The target is a DUF1330 domain-containing protein from Cyanophyceae.

Target sequence: MSTIMITVGNLAENGAESLERYAQGVIPLLEQAGVKILGRYQGIEALVGEHPFDLVAVMEFPSLEAMKQFLASDAYGAMIPDRERAFKYLRTFACNTL

Starting nanobody, numbered sequentially along the chain: QVQLVESGGGLVQAGGSLRLSCAASGSISSFPSMGWYRQAPGKQRELVAVILFGGLALYADSVEGRSTISSDNAKNTVYLQLSSLKPEDTAVYYCNAKKRPEDNALRYYDYWGQGTQVTVSS

Folding the sequences together gives this model.
Amino acid sequence: MSTIMITVGNLAENGAESLERYAQGVIPLLEQAGVKILGRYQGIEALVGEHPFDLVAVMEFPSLEAMKQFLASDAYGAMIPDRERAFKYLRTFACNTL
Amino acid sequence: QVQLVESGGGLVQAGGSLRLSCAASGSISSFPSMGWYRQAPGKQRELVAVILFGGLALYADSVEGRSTISSDNAKNTVYLQLSSLKPEDTAVYYCNAKKRPEDNALRYYDYWGQGTQVTVSS
């Protein structure tokens, strides 16, 4: 039924302004899609493994289908240029709750 | 409607420090973003530092390591501490806040202060 999205990322050089624009554009879209933002976290350091992440977000979507539709939507698509300028590394993946 | 009043600008020698303040007319804990931009003569306004949703501080690369943005919710004030100032930091510094309109608009309104002059002499 509900599906968890986890996003991890690293900020690009000079990415602060683009990240601000991306966040301000995407948050209202998430709210309109009924997404619950479960947590947003700023990375401190890598404890196991070698890749630290700067930002981590955890969100709950109504379903995997809703998640895919959101990412494929024209409204979200308009935010991709700012996303690409903001992040030098970004991974987003769908999860079930155990 | 949000009113923002900056203070703390002035003339300072290179290598010096300044603390800018931005007092808001309402609770700053309700703003998705508050921060500082600057504009030097003949240049476009550029981001200096911003606090995003829940306390994430972001800095322009040109001031990273020389600046700290912070907030005091009890005083409805956002601060920008600038250190190791250089002549190229000379600009008018503007406080900015973003607020979502009550009518569910997809975009935030930007509110701007009138600006405070920072002049760094060599």
């Amino acid at each position: 039924m509900s599906t968890i999205m986890i996003t991890v990322g690293n900020l690009a050089e000079n990415g602060a302004e683009s990240l601000e624009r991306y966040a301000q554009g995407v948050i209202p879209l998430l709210e309109q899609a009924g997404v619950k933002i479960l947590g947003r976290y700023q990375g401190i350091e890598a404890l196991v493994g070698e890749h630290p992440f700067d930002l981590v977000a955890v969100m709950e979507f109504p379903s995997l289908e809703a998640m895919k539709q959101f990412l494929a939507s024209d409204a979200y698509g308009a935010m991709i240029p700012d996303r690409e300028r903001a992040f030098k590394y970004l991974r987003t993946f769908a999860c079930n709750t155990l | 409607q949000v009113q923002l009043v900056e203070s703390g600008g002035g003339l300072v020698q290179a290598g010096g420090s300044l603390r800018l303040s931005c007092a808001a007319s309402g609770s700053i804990s309700s703003f998705p973003s508050m921060g500082w931009y600057r504009q030097a003569p003949g240049k476009q306004r550029e981001l200096v530092a911003v606090i995003l949703f829940g306390g994430l501080a972001l800095y322009a690369d040109s001031v990273e390591g020389r600046s700290t943005i912070s907030s005091d919710n009890a005083k409805n004030t956002v601060y920008l501490q600038l250190s190791s100032l250089k002549p190229e930091d000379t600009a008018v510094y503007y406080c900015n806040a973003k607020k979502r309109p009550e009518d569910n608009a997809l975009r935030y309104y930007d509110y701007w202060g009138q600006g405070t002059q920072v002049t760094v002499s060599s």

Every structure and outcome here comes from a computer prediction, and nothing was measured in a lab.

What happens when the binder takes serine 29 to phenylalanine, arginine 100 to glutamine and tyrosine 108 to phenylalanine? The variant scores below the starting design, which remains the reference, and has no reliable pose. In CDR3, Arg100 forms a salt bridge with target Glu31 and Tyr108 rests on target Gln24, while Ser29 in CDR1 has no steady contact. Neutral glutamine cannot keep that charge pair, one possible cause.

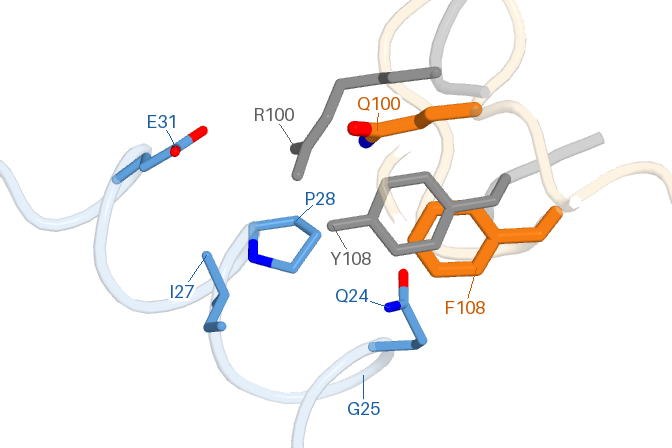
Tyrosine 108 to phenylalanine and arginine 100 to glutamine near target Gln24, Pro28 and Glu31, with old side chains gray, new ones orange and the target blue. Each close-up shows one of several predicted models, with close polar atoms joined by dashes; the discussion ignores those that don't recur across predictions.

How do phenylalanine 53 to glutamine and arginine 100 to tyrosine fare? They are predicted to destabilize the complex, and the binder's placement becomes uncertain. Phe53 in CDR2 lies against target Ile27 and Arg40. Glutamine offers less nonpolar surface there, and tyrosine lacks Arg100's charge, so either edit could be responsible.

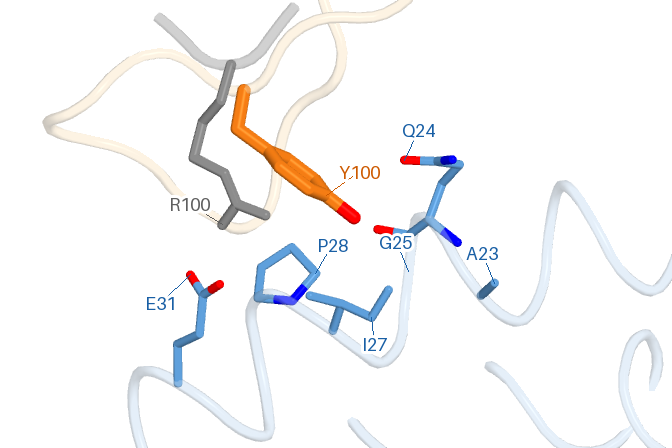
Arginine 100 to tyrosine, overlaid on the reference pose near target Pro28 and Glu31.

What about leucine 56 to isoleucine, leucine 58 to phenylalanine and arginine 100 to aspartate? The modelled interaction gets weaker, with no dependable pose. In the reference's CDR2, Leu56 touches target Gln42 and Leu55, and Leu58 touches target Leu19. Both replacements stay hydrophobic but change shape, while aspartate could repel target Glu31.

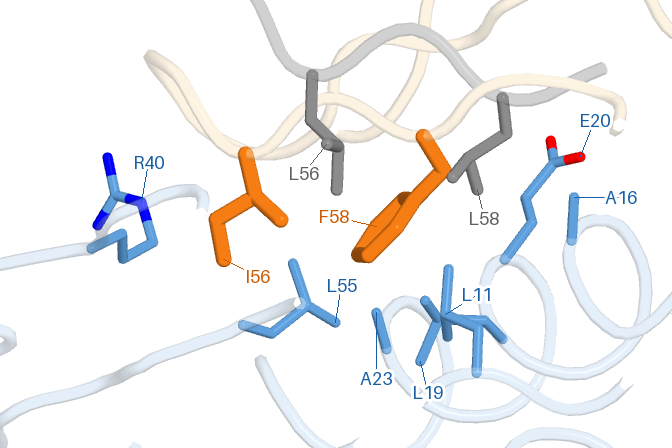
Leucine 58 to phenylalanine and leucine 56 to isoleucine near target Leu19 and Leu55.

What follows from proline 32 to leucine, tyrosine 59 to tryptophan and tyrosine 108 to valine? This variant scores below the reference and cannot be placed with confidence. The binder's Pro32 and Tyr59 only graze target Gln24 and Ala16, respectively. Valine may be too short to replace Tyr108's ring against Gln24, though the bulky tryptophan could also interfere.

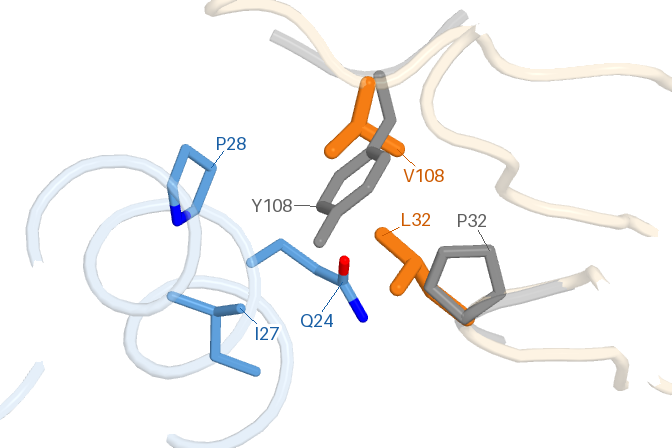
Tyrosine 108 to valine and proline 32 to leucine, overlaid on the reference pose near target Gln24, Ile27 and Pro28.

How does the binder respond to glycine 54 to methionine, leucine 58 to phenylalanine and arginine 100 to asparagine? The edits are predicted to destabilize the complex, leaving its arrangement unclear. Gly54 in CDR2 just brushes target Arg40, and a long side chain might crowd the loop. Asparagine also gives up the charge pair with target Glu31.

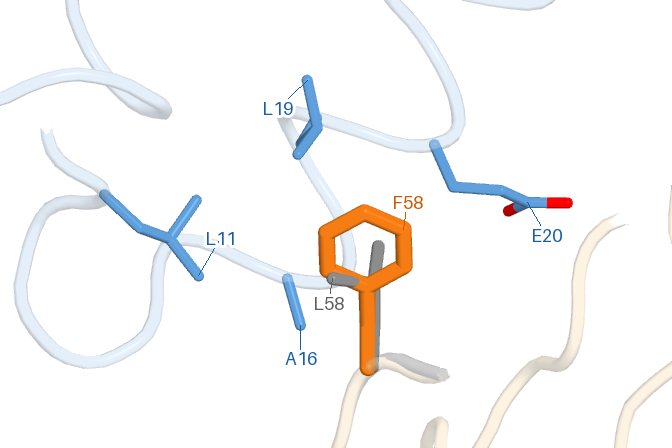
Leucine 58 to phenylalanine, overlaid on the reference pose near target Leu11, Ala16 and Leu19.

And arginine 100 to glutamine, leucine 106 to glutamine and tyrosine 108 to arginine? The modelled interaction gets weaker, and no trustworthy pose emerges. These CDR3 residues normally lie along a target helix, against Pro28, Gln32 and Gln24, respectively. Losing a leucine, a ring and a salt bridge together may loosen the loop's hold.

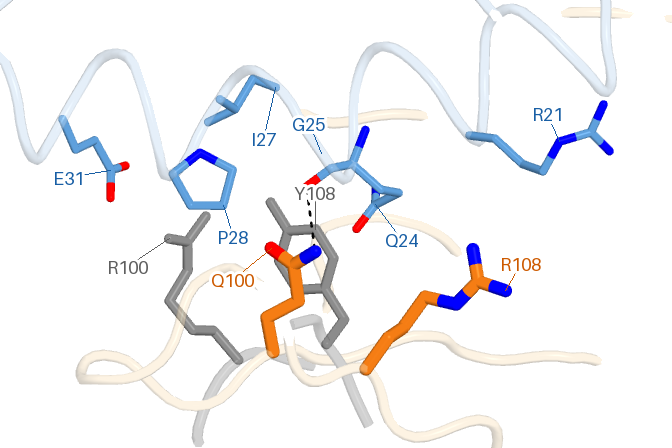
Arginine 100 to glutamine and tyrosine 108 to arginine near target Gln24, Pro28 and Glu31.

What comes of proline 32 to leucine, proline 101 to serine and tyrosine 108 to phenylalanine? The variant scores far above the reference and replaces it. Leu32 in CDR1 packs against target Ala23 and Gln24, where proline hardly reached. Phe108 keeps the Gln24 contact, adds a backbone hydrogen bond to it, and extends over target Ile27 and Pro28. The binder's Leu52 also gains target Leu19 and Ala23, while Ser101 makes no steady contact.

Broader nonpolar cover of the helix is a likely explanation. Leu32 and Phe108 each appeared earlier in a lower-scoring variant, so their companions evidently matter, and no single edit can take the credit.

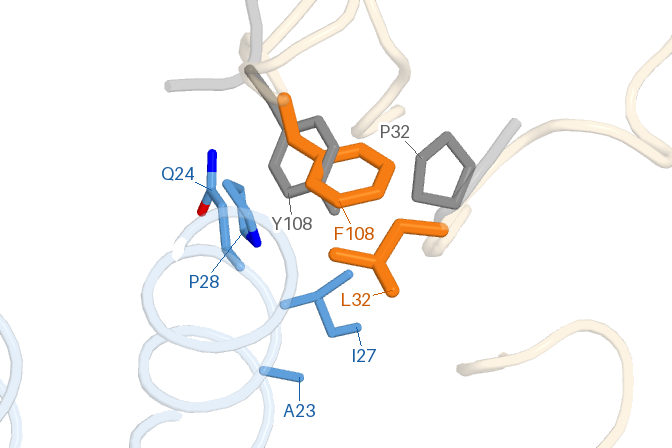
Tyrosine 108 to phenylalanine and proline 32 to leucine near target Ala23, Gln24, Ile27 and Pro28.

What do leucine 52 to tryptophan, asparagine 96 to histidine and arginine 107 to methionine do? The modelled interaction gets much weaker. Trp52 hydrogen-bonds to target Glu20 and touches more of the helix, but leaves Leu19. The pose shifts, and the binder's Ser33 trades its hydrogen bond to Glu20 for one to Gln24. His96 makes only a glancing contact and Met107 no steady one. The large ring may be pushing the binder out of position.

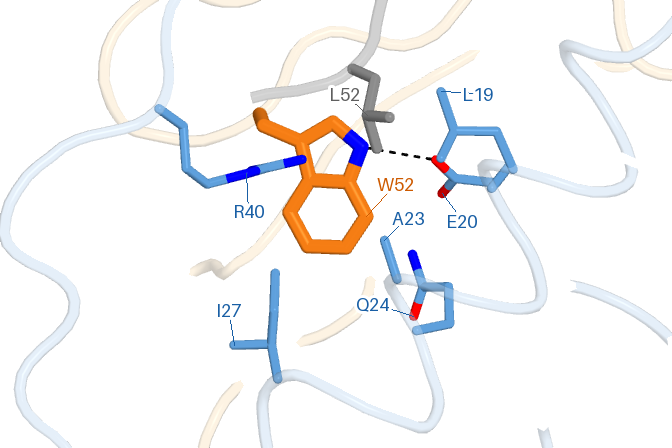
Leucine 52 to tryptophan near target Leu19, Glu20, Ala23 and Ile27.

Where do asparagine 96 to arginine and tyrosine 109 to aspartate lead? They are predicted to stabilize the complex, and both enter the reference. Asn96 in CDR3 scarcely met target Glu20, whereas Arg96 forms a salt bridge with it. The binder's Lys98 gains a hydrogen bond to target Gln24, although Tyr37 loses its own to Glu20. The new charge pair may help, but so may Asp109, despite having no steady target contact.

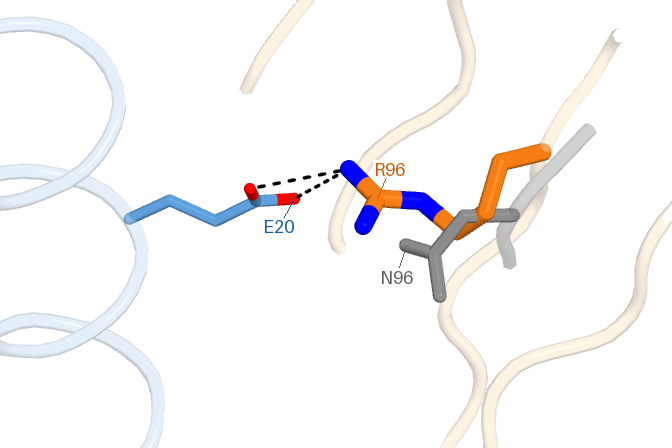
Asparagine 96 to arginine beside target Glu20.

What is the effect of leucine 52 to valine, leucine 56 to proline and arginine 100 to serine? The variant scores far below the reference and has no credible pose. Valine shortens the side chain lying against target Leu19 and Glu20, proline constrains the backbone near target Gln42 and Leu55, and serine cannot form a salt bridge with target Glu31. Any of these could contribute.

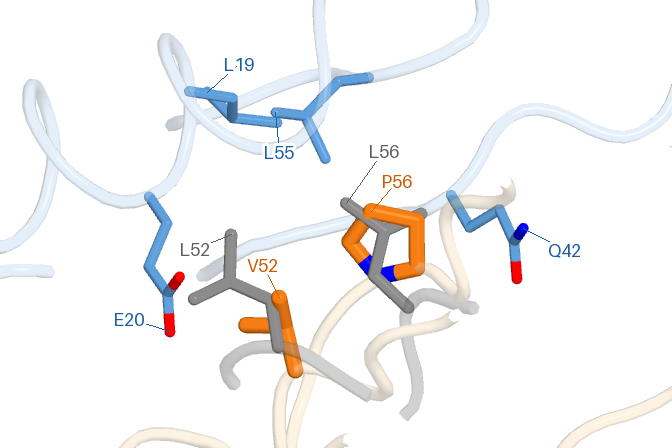
Leucine 52 to valine and leucine 56 to proline, overlaid on the reference pose near target Leu19, Glu20, Gln42 and Leu55.

How about leucine 56 to isoleucine with arginine 96 to histidine? The pair is predicted to destabilize the complex greatly. The pose moves, Ile56 loses target Gln42 and only skims Leu55, and His96 makes no salt bridge with target Glu20. Isoleucine branches closer to the backbone than leucine and may fit these target strands poorly, though histidine could equally be the problem.

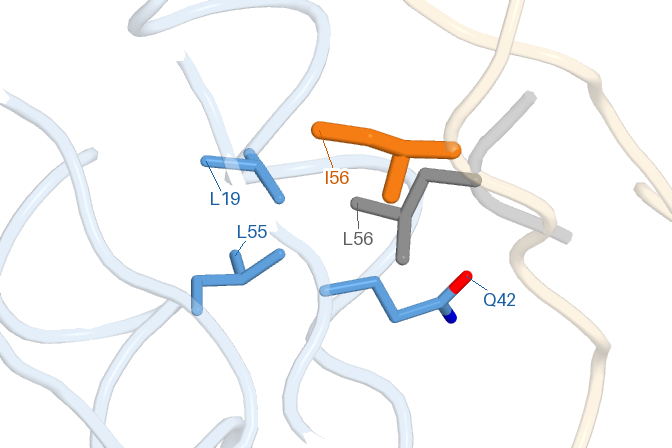
Leucine 56 to isoleucine near target Leu19, Gln42 and Leu55.

What happens with methionine 34 to isoleucine, arginine 96 to asparagine and alanine 105 to lysine? The modelled interaction gets stronger, making this variant the reference. Restoring Asn96 gives up a salt bridge with target Glu20, so that bridge appears dispensable. In the framework, Tyr37 regains its hydrogen bond to Glu20, and Leu47 packs against target Ala16 and makes a backbone hydrogen bond to Glu17. Two hydrogen bonds are lost elsewhere. Ile34 has no steady contact and Lys105 only grazes target Glu31, so the contacts do not single out a cause.

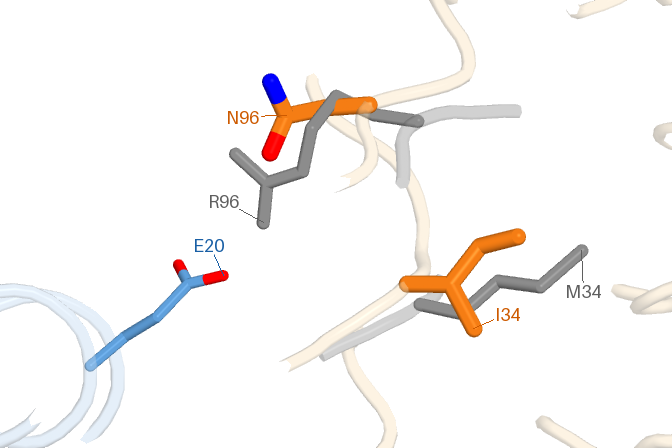
Arginine 96 to asparagine and methionine 34 to isoleucine, shown with target Glu20.

How do leucine 58 to phenylalanine, tyrosine 59 to glycine and leucine 106 to asparagine compare? Together they score below the reference. Phe58 adds target Leu11 to its Ala16 and Leu19 contacts, and Asn106 swaps packing on target Gln32 for a hydrogen bond. Gly59 loses a faint contact with Ala16, and the framework contacts just gained by Tyr37 and Leu47 disappear. Those losses may outweigh the additions.

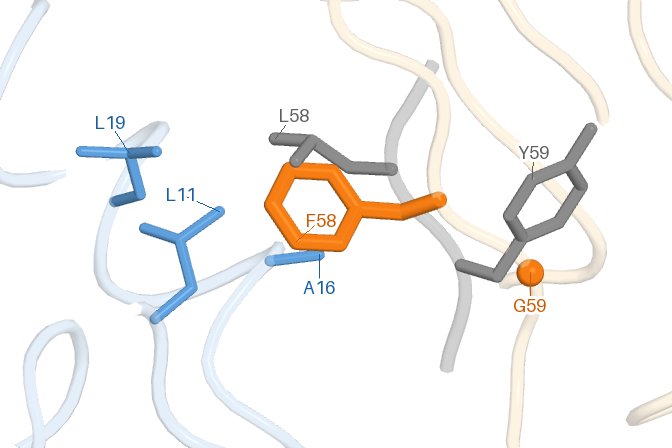
Leucine 58 to phenylalanine and tyrosine 59 to glycine near target Leu11, Ala16 and Leu19.

What results from asparagine 96 to lysine, phenylalanine 108 to lysine and aspartate 110 to asparagine? The modelled interaction gets far weaker, and the pose is unresolved. Lysine is a poor substitute for Phe108's ring over target Ile27 and Pro28, and Asp110's hydrogen bond to target Gln24 may be disturbed. The edits also add considerable positive charge to CDR3, near Lys98.

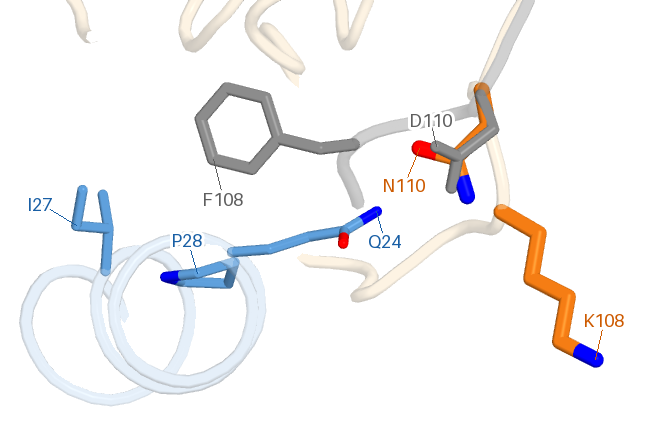
Phenylalanine 108 to lysine and aspartate 110 to asparagine, overlaid on the reference pose near target Gln24, Ile27 and Pro28.

And leucine 52 to methionine, lysine 98 to leucine and phenylalanine 108 to leucine? This variant scores far below the reference, without a reliable placement. Leucine cannot reproduce Lys98's salt bridge with target Glu20. The other edits stay nonpolar but reshape side chains that fit against the target helix at Leu19, Ala23, Ile27 and Pro28, so both charge and shape may be involved.

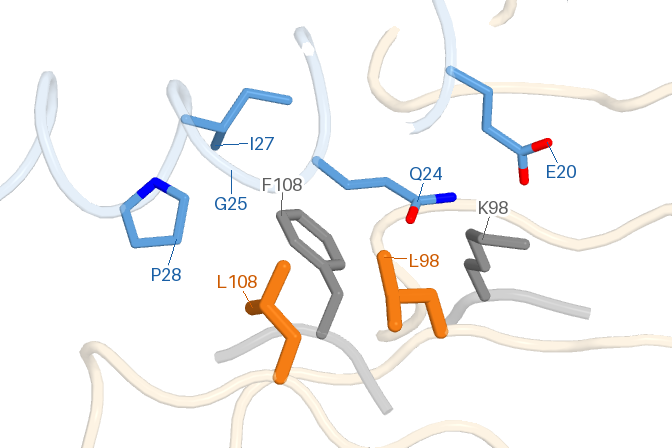
Phenylalanine 108 to leucine and lysine 98 to leucine near target Glu20, Gln24, Ile27 and Pro28.

What do phenylalanine 53 to tyrosine and lysine 105 to tyrosine bring? They are predicted to destabilize the complex sharply. Tyr53 keeps target Arg40 and gains a backbone hydrogen bond to it, but leaves Ala23 and Ile27. Tyr105 has no steady contact, and the binder's Leu47 and Phe108 lose their backbone hydrogen bonds. The added hydroxyl may suit the nonpolar patch poorly, although losing Lys105 near target Glu31 could also matter.

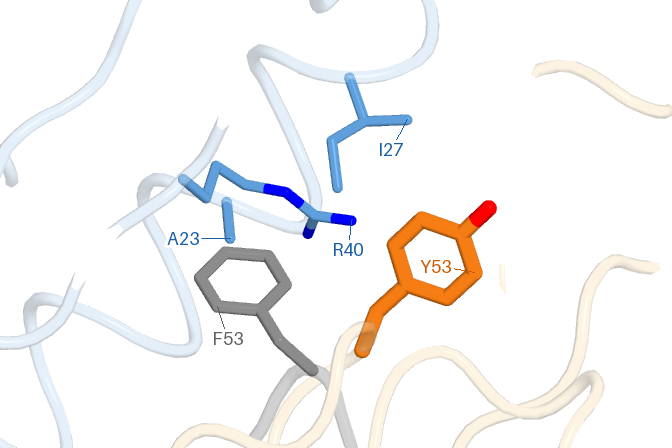
Phenylalanine 53 to tyrosine near target Ala23, Ile27 and Arg40.

The best design scores far above the start and carries Leu32, Ile34, Ser101, Lys105, Phe108 and Asp109, with Asn96 restored.

Final sequence: QVQLVESGGGLVQAGGSLRLSCAASGSISSFLSIGWYRQAPGKQRELVAVILFGGLALYADSVEGRSTISSDNAKNTVYLQLSSLKPEDTAVYYCNAKKRSEDNKLRFDDYWGQGTQVTVSS

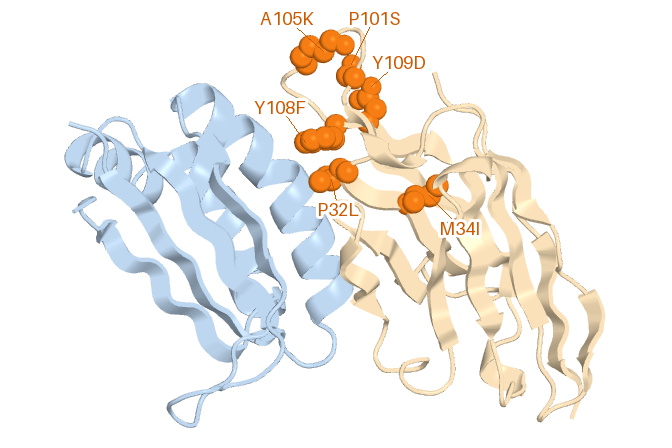
The final complex, with the target pale blue, the binder pale orange and side chains that differ from the start as orange spheres.

What does this target want from a binder? The predictions favor close nonpolar cover of its helical face from Leu19 to Pro28, supplied by the binder's Leu32, Leu52, Phe53, Leu58 and Phe108, with Leu56 reaching target Gln42 and Leu55. They favor polar partners for target Glu20, namely Ser33, Tyr37 and positively charged Lys98, along with Asp110 for target Gln24 and Arg100 for target Glu31. Framework Leu47 rests on target Ala16 and Glu17.

Since edits always came in groups, the warnings are tentative. The predictions disfavor replacing Arg100 or Lys98 with side chains lacking positive charge, losing the ring at 108, adding polarity at 53, reshaping the leucines at 52, 56 and 58, and placing histidine at 96. They also give little reason to add a contact that costs the binder its existing fit.